# Reading a nanobody interface with a HicB-like antitoxin

The target is a HicB-like antitoxin domain-containing protein from Cyanophyceae: MNCQYSILIQWSNEDQKYIVSLPEFGPYAHTHGNSYEEALKNGQEVLELLIEDYQARNKPLPKPSNLKVTVEV

The starting binder is a nanobody: EVQLVESGGGLVQPGGSLRLSCAASGRTFAVYSMAWFRQAPGQEREFVAGIEALSGRTLYADSVRGRFTNSRDNSKNTLYLQMNSLRAEDTAVYYCAARSITDNYLSTSEEDFDYWGQGTLVTVSS

Folding the sequences together gives this model.
Amino acid sequence: MNCQYSILIQWSNEDQKYIVSLPEFGPYAHTHGNSYEEALKNGQEVLELLIEDYQARNKPLPKPSNLKVTVEV
Amino acid sequence: EVQLVESGGGLVQPGGSLRLSCAASGRTFAVYSMAWFRQAPGQEREFVAGIEALSGRTLYADSVRGRFTNSRDNSKNTLYLQMNSLRAEDTAVYYCAARSITDNYLSTSEEDFDYWGQGTLVTVSS
Repeated sequence: MNCQYSILIQWSNEDQKYIVSLPEFGPYAHTHGNSYEEALKNGQEVLELLIEDYQARNKPLPKPSNLKVTVEV
Repeated sequence: EVQLVESGGGLVQPGGSLRLSCAASGRTFAVYSMAWFRQAPGQEREFVAGIEALSGRTLYADSVRGRFTNSRDNSKNTLYLQMNSLRAEDTAVYYCAARSITDNYLSTSEEDFDYWGQGTLVTVSS
């Protein structure tokens, strides 16, 4: 799967968990984890399901966010 | 594409219980918010219970809170409605409905749901 989508992981003091956001797929596509590793894995799983769902519905995939940052090498 | 098929309806006495099932097709069931609606004869379709995709947040109509429990099993692609302490006013055709989480949060409005089952009849009578 050619995925260049964002996965944002943020700590939530209220939930005492890492909250995972998939911003290209809207404000409600969230999951969570008890560690960075669990959160990332859960986020990747949800992302794959969302891509599969869009394709099954013949819905155009969201355009990946284009981050314009110059990295000095 | 999601297809929904309800089952478990039937005739039951007041105070009795029924468990409704909604079998969903499609590999992406887990990213769909699910709800039960019902329609009594001569009435508009009304929200009964819902479960938001991913979060698992639940919402119940006031008339069923404490008596009905909505649950889902993503490994079986199935939504359940456990109905306890049934009353005559619970008599209706019960519909399963689905909405992708990317389209919005869980809603109580029928026009916000894209996929519907055929319905299953629940009759509560002596």

The site spans a helical face of the target, from Val46 to Arg57, a strand from His30 to His32, and the loop residues Phe25, Tyr28, Ala29 and Lys59. The binder's CDR1 loop lies along the helix, CDR2 reaches Ala29 and Val46, and CDR3 stretches from Tyr28 to Lys59. Numbering is sequential along each chain and follows no antibody scheme.

Every structure and every effect on binding here is computed, not measured. Mutations are always in the binder, and each design is compared with the parent, the best design so far.

## The CDR3 loop

Does glutamine in place of Ser100 make a better or a worse predicted binder?

Result: A worse one. Serine only grazes the target's Asp53 and Arg57, and with glutamine no reliable binding pose emerges. The longer side chain may lack room beside the helix.

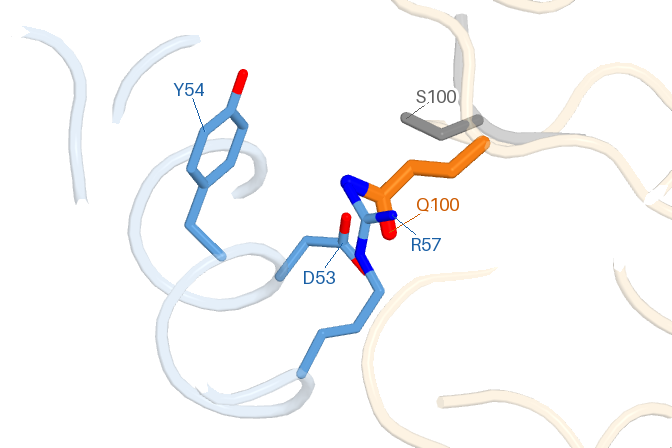
Glutamine in place of Ser100, laid onto the parent's pose near Asp53, Tyr54 and Arg57, with the old side chain gray, the new one orange and target residues blue. These views use one predicted model apiece and draw its polar contacts as dashes; the text goes by what most predictions agree on, which may be fewer bonds.

Is the design with valine in place of Arg99 and threonine in place of Ser107 predicted to be the better binder?

Result: Yes, by a wide margin, and it becomes the parent. Neither position touches the target steadily, before or after. Elsewhere, Thr28 gains the target's Leu49, while Leu54 leaves its Ala29 and Asn104 loses a hydrogen bond to its Tyr28. These shifts hardly explain the gain. Both new residues are beta-branched and might steady the loop, but their effects cannot be separated.

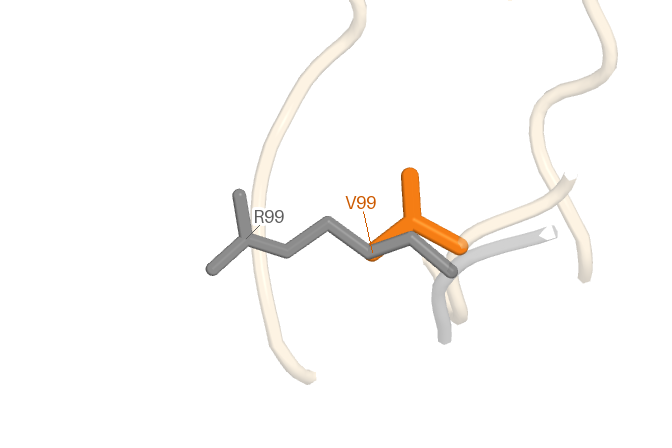
Valine in place of Arg99, with no target residue close enough to draw.

Is serine in place of Thr102 expected to weaken the interaction?

Result: No, the predicted interaction tightens, and serine is carried forward. Threonine rests against the target's Phe25, Leu50 and Tyr54 and hydrogen-bonds to Arg57. Serine keeps only Tyr54 and the hydrogen bond. Perhaps the hydroxyl is the useful part and the methyl group crowds the site.

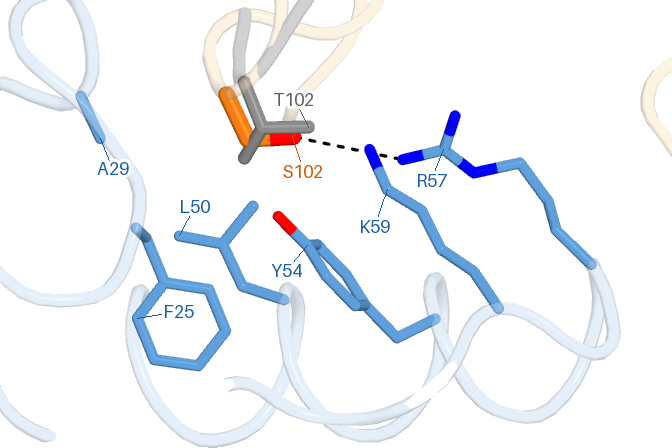
Serine in place of Thr102, among the target's Phe25, Leu50, Tyr54 and Arg57.

## CDR1 and the charged contacts

What consequence does phenylalanine in place of Val31 have for modelled binding?

Result: It becomes much weaker. Valine nestles against Leu49, Leu50 and Asp53 on the target's helix, whereas the phenylalanine design finds no convincing pose. A rigid ring is probably too bulky here.

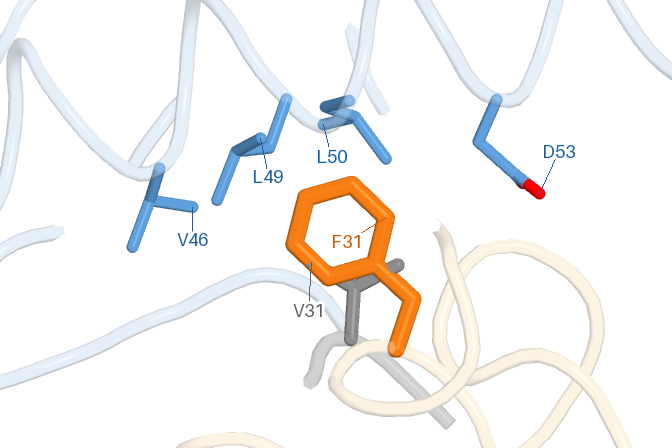
Phenylalanine in place of Val31, beside the target's Leu49, Leu50 and Asp53.

With valine in place of Ala30, histidine in place of Tyr32 and glutamate in place of Asp103, is the target predicted to be held more firmly?

Result: No, far less firmly, with no dependable pose. In the parent, Ala30 brushes the target's Leu49, Tyr32 hydrogen-bonds to its Asp53 and Arg57, and Asp103 forms salt bridges with its Arg57 and Lys59. Histidine shortens one polar side chain and glutamate lengthens another, which could upset this network, though no single mutation can be blamed.

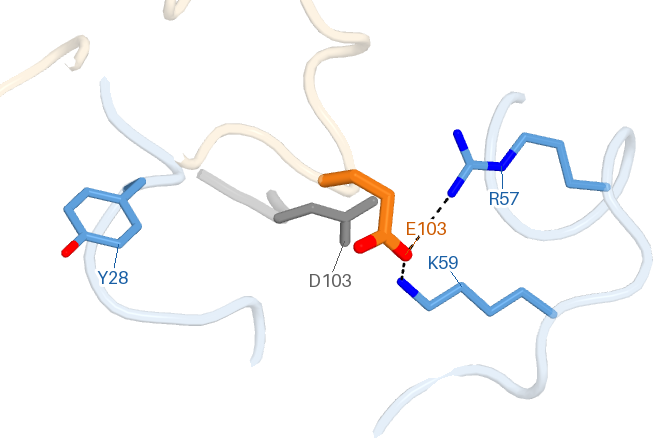
Glutamate in place of Asp103, near the target's Arg57 and Lys59.

Would phenylalanine in place of Asp103, on its own, make a better or a worse predicted binder?

Result: A much worse one, whose placement is uncertain. A neutral ring cannot replace the salt bridges to the target's Arg57 and Lys59, which suggests that the short carboxylate helps anchor CDR3.

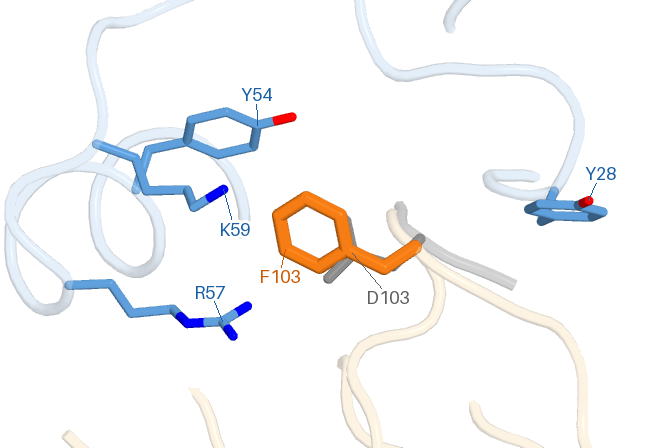
Phenylalanine in place of Asp103, near the target's Tyr54, Arg57 and Lys59.

## CDR2 and the surface around the target's Tyr28

Is the design with lysine in place of Arg27, lysine in place of Leu54 and methionine in place of Ser100 predicted to bind better?

Result: No, far worse, and without a credible pose. In the parent, Arg27 forms a salt bridge with the target's Glu52, Leu54 lies against its His30 and Val46, and Ser100 skims the helix. Altered salt-bridge geometry, a charge beside Val46 or crowding at position 100 could each contribute.

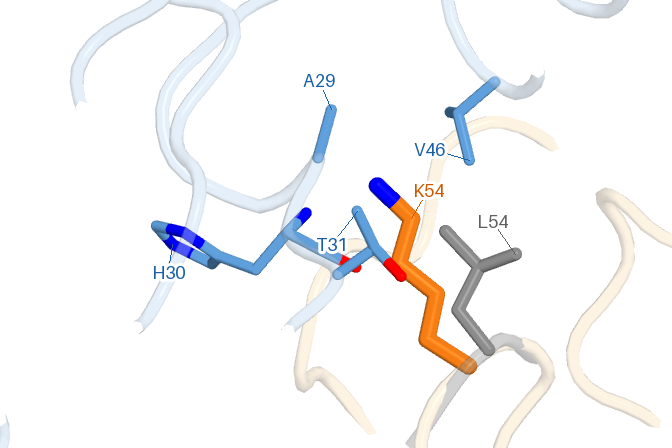
Lysine in place of Leu54, laid onto the parent's pose near the target's His30, Thr31 and Val46.

Are alanine in place of Leu54 and methionine in place of Tyr105 expected to weaken the interaction?

Result: Yes, severely, and the pose becomes unreliable. Alanine probably cannot reach the target's His30 and Val46 as leucine does, while methionine replaces a ring that leans on its Tyr28. The cost cannot be divided between them.

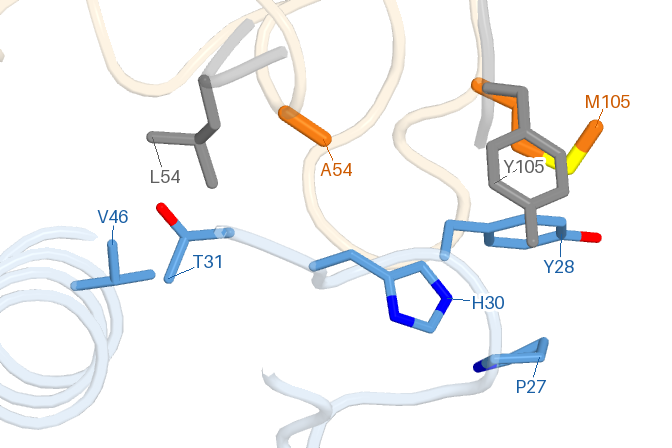
Alanine in place of Leu54 and methionine in place of Tyr105, laid onto the parent's pose near the target's Tyr28, His30 and Val46.

What consequence does valine in place of Tyr105 have for predicted binding?

Result: Essentially none, and the parent stays. Valine still meets the target's Tyr28, although Ser102 loses its hydrogen bond to the target's Arg57. Position 105 apparently does not need a ring.

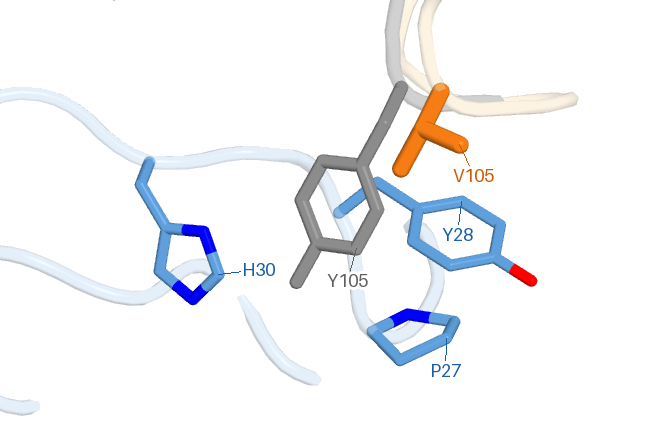
Valine in place of Tyr105, beside the target's Pro27, Tyr28 and His30.

Does leucine in place of Ile101 leave the target more firmly bound in the prediction?

Result: No, less firmly. Both isomers touch the target's Tyr28 and Ala29, so the contacts do not explain the loss. Isoleucine's branch near the backbone may suit the loop's shape better.

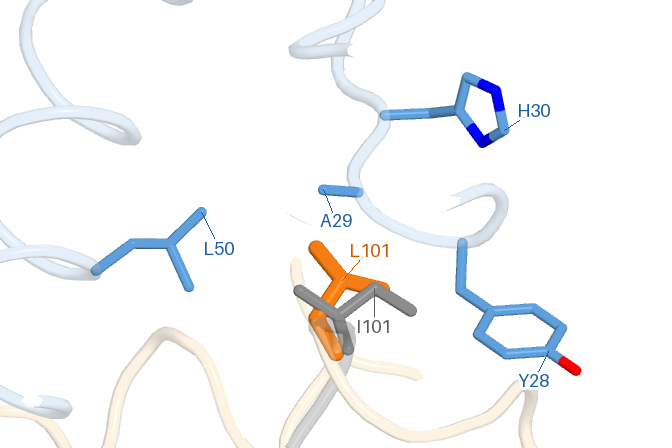
Leucine in place of Ile101, near the target's Tyr28, Ala29 and Leu50.

Does phenylalanine in place of Ser102 give a better or a worse predicted binder?

Result: A far worse one, with no trustworthy pose. Serine fits against the target's Tyr54 and hydrogen-bonds to Arg57, while phenylalanine brings bulk and no hydroxyl. Taken with threonine, this suggests a tight space that suits a small polar residue.

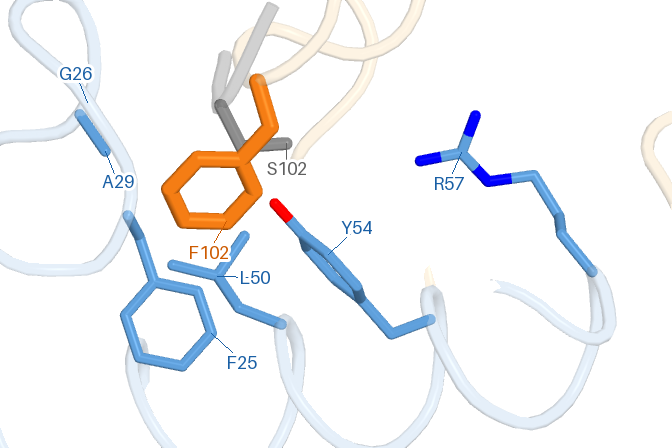
Phenylalanine in place of Ser102, among the target's Phe25, Leu50, Tyr54 and Arg57.

Is the design with aspartate in place of Ile101 predicted to be the better binder?

Result: No, it is much worse and has no well-defined pose. Isoleucine covers the target's Tyr28 and Ala29, and a carboxylate there would probably shed water without finding a compensating partner.

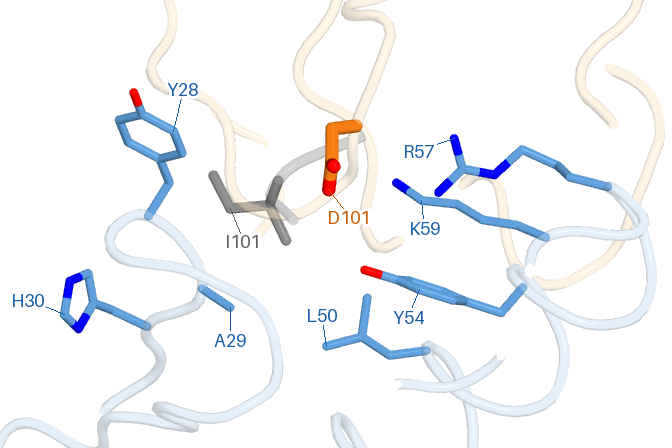
Aspartate in place of Ile101, laid onto the parent's pose near the target's Tyr28, Ala29 and Leu50.

## The helix face and the neighbouring strand

Is isoleucine in place of Val31 expected to weaken the interaction?

Result: No, the modelled interaction tightens, and this design becomes the parent. Isoleucine keeps valine's contacts with the target's Leu49, Leu50 and Asp53, and the binder's Ile101 now reaches Leu50 too. One extra carbon seems to fill a space that phenylalanine overfills.

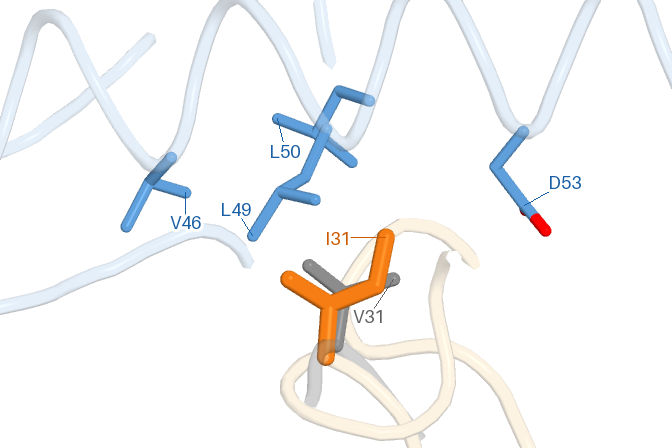
Isoleucine in place of Val31, against the target's Leu49, Leu50 and Asp53.

What do isoleucine in place of Leu54, arginine in place of Tyr105 and serine in place of Asp114 do to predicted binding?

Result: It becomes stronger, and all three are carried forward. Ile54 keeps the target's Val46 and adds its Thr31. Arg105 still lies against the target's Tyr28 but gives up tyrosine's hydrogen bond to the Pro27 backbone. Position 114 has no lasting contact either way. Better packing on the strand may help, but the credit belongs to the set.

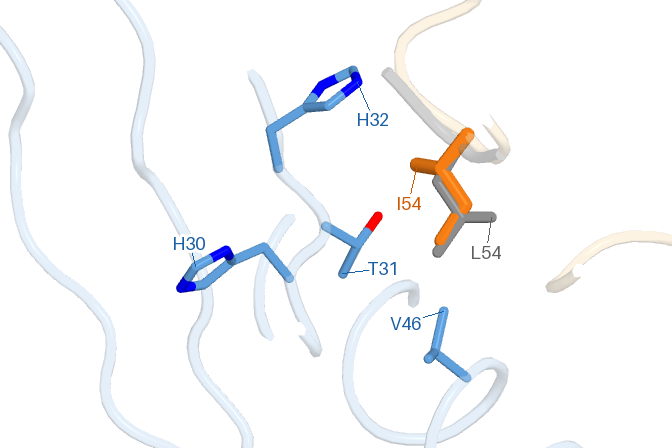
Isoleucine in place of Leu54, near the target's His30, Thr31 and Val46.

With tyrosine in place of Ile31, is the target expected to be held more firmly?

Result: No, far less firmly. Isoleucine's fit against the target's Leu49, Leu50 and Asp53 gives way to an uncertain pose. As with phenylalanine, the ring appears too large.

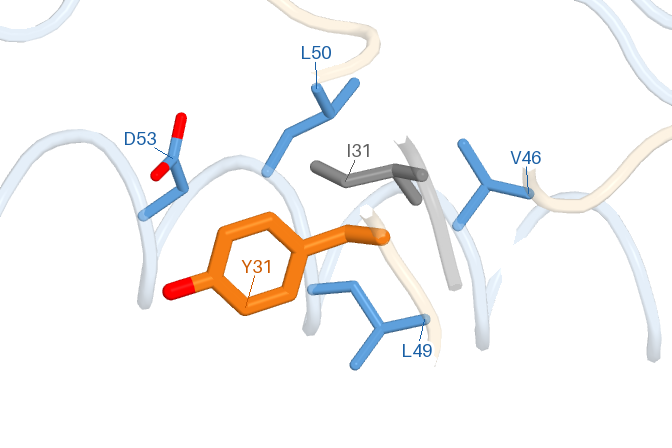
Tyrosine in place of Ile31, beside the target's Leu49, Leu50 and Asp53.

Do arginine in place of Ala30, phenylalanine in place of Ile101 and serine in place of Asn104 make a better or a worse predicted binder?

Result: A worse one, despite new contacts. Arg30 forms a salt bridge with the target's Glu45 and presses on its Leu49. Phe101 adds the target's His30 and Val46 but loses isoleucine's backbone hydrogen bond with Ala29. Position 104 only brushes the target's Tyr28 either way. Meanwhile Ile54 loses the target's Val46, and Ser102 its Tyr54. The new bulk may displace established contacts, though the cause is not isolated.

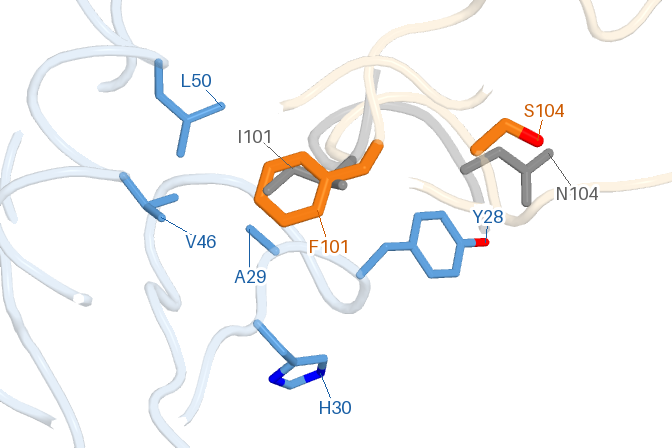
Phenylalanine in place of Ile101 and serine in place of Asn104, near the target's Tyr28, Ala29, His30 and Val46.

Is the design with leucine in place of Ser100 and histidine in place of Tyr115 predicted to bind better?

Result: No, far worse. Leucine presses on the target's Leu50, Asp53 and Tyr54, where serine barely meets the helix, and position 115 still grazes Arg57. However, Ile31, Ile54 and Ile101 lose the target's Asp53, Val46 and Ala29, respectively. Leucine may act as a wedge, consistent with the other long side chains tried here, although histidine could contribute.

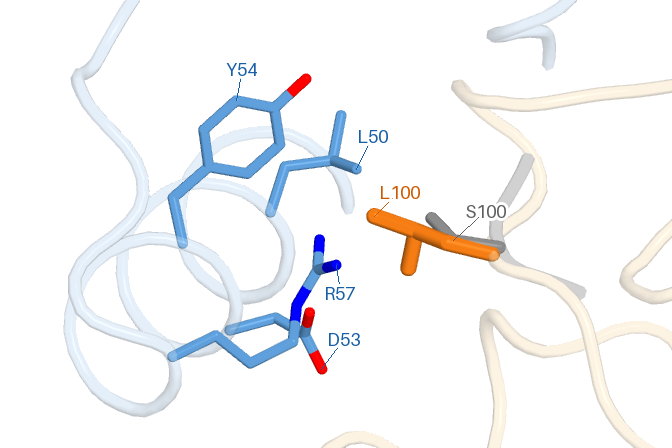
Leucine in place of Ser100, against the target's Leu50, Asp53 and Tyr54.

Is glycine in place of Ser55 expected to weaken the interaction?

Result: No, the predicted interaction is essentially unaffected, and the parent stays. Serine has no steady contact, while glycine just reaches the target's His32 and Ile54 slips off its Val46. The serine side chain seems to contribute little.

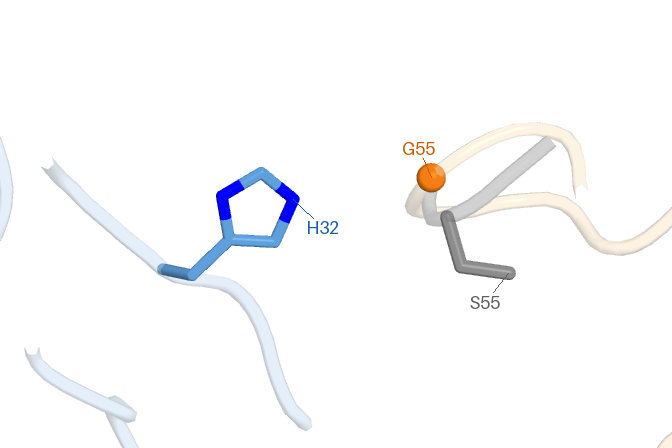
Glycine in place of Ser55, near the target's His32.

## The assembled interface

The best design overall carries Ile31, Ile54, Val99, Ser102, Arg105, Thr107 and Ser114, and is predicted to bind far better than the starting nanobody, with a well-defined interface: EVQLVESGGGLVQPGGSLRLSCAASGRTFAIYSMAWFRQAPGQEREFVAGIEAISGRTLYADSVRGRFTNSRDNSKNTLYLQMNSLRAEDTAVYYCAAVSISDNRLTTSEEDFSYWGQGTLVTVSS

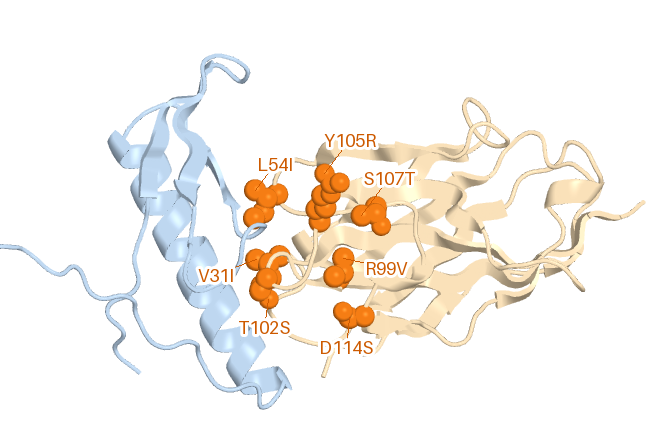
The final complex, with the target pale blue, the binder pale orange and the side chains that differ from the start shown as orange spheres.

So what does this target want from a binder? The predictions favor branched aliphatic side chains on its nonpolar surface: Ile31 against the target's Leu49 and Leu50, and Ile101 against its Ala29 and Leu50, with a backbone hydrogen bond to Ala29. Ile54 covers the target's Thr31 and Val46, though it is tested only alongside other mutations.

Around that core, the favored design pairs polar groups. The binder's Arg27 meets the target's Glu52, its Thr28 and Tyr32 hydrogen-bond to Asp53, its small Ser102 hydrogen-bonds to Arg57, and its Asp103 bridges Arg57 and Lys59. Position 105 is more permissive, with tyrosine, valine and arginine all able to rest on the target's Tyr28. Val99 and Thr107 are favored as a pair despite making no steady contact.

The predictions disfavor aromatic rings at binder positions 31, 102 and 103, aspartate or even leucine at 101, and long side chains at 100. On this surface, they favor a close fit over added bulk, even when that bulk makes new contacts.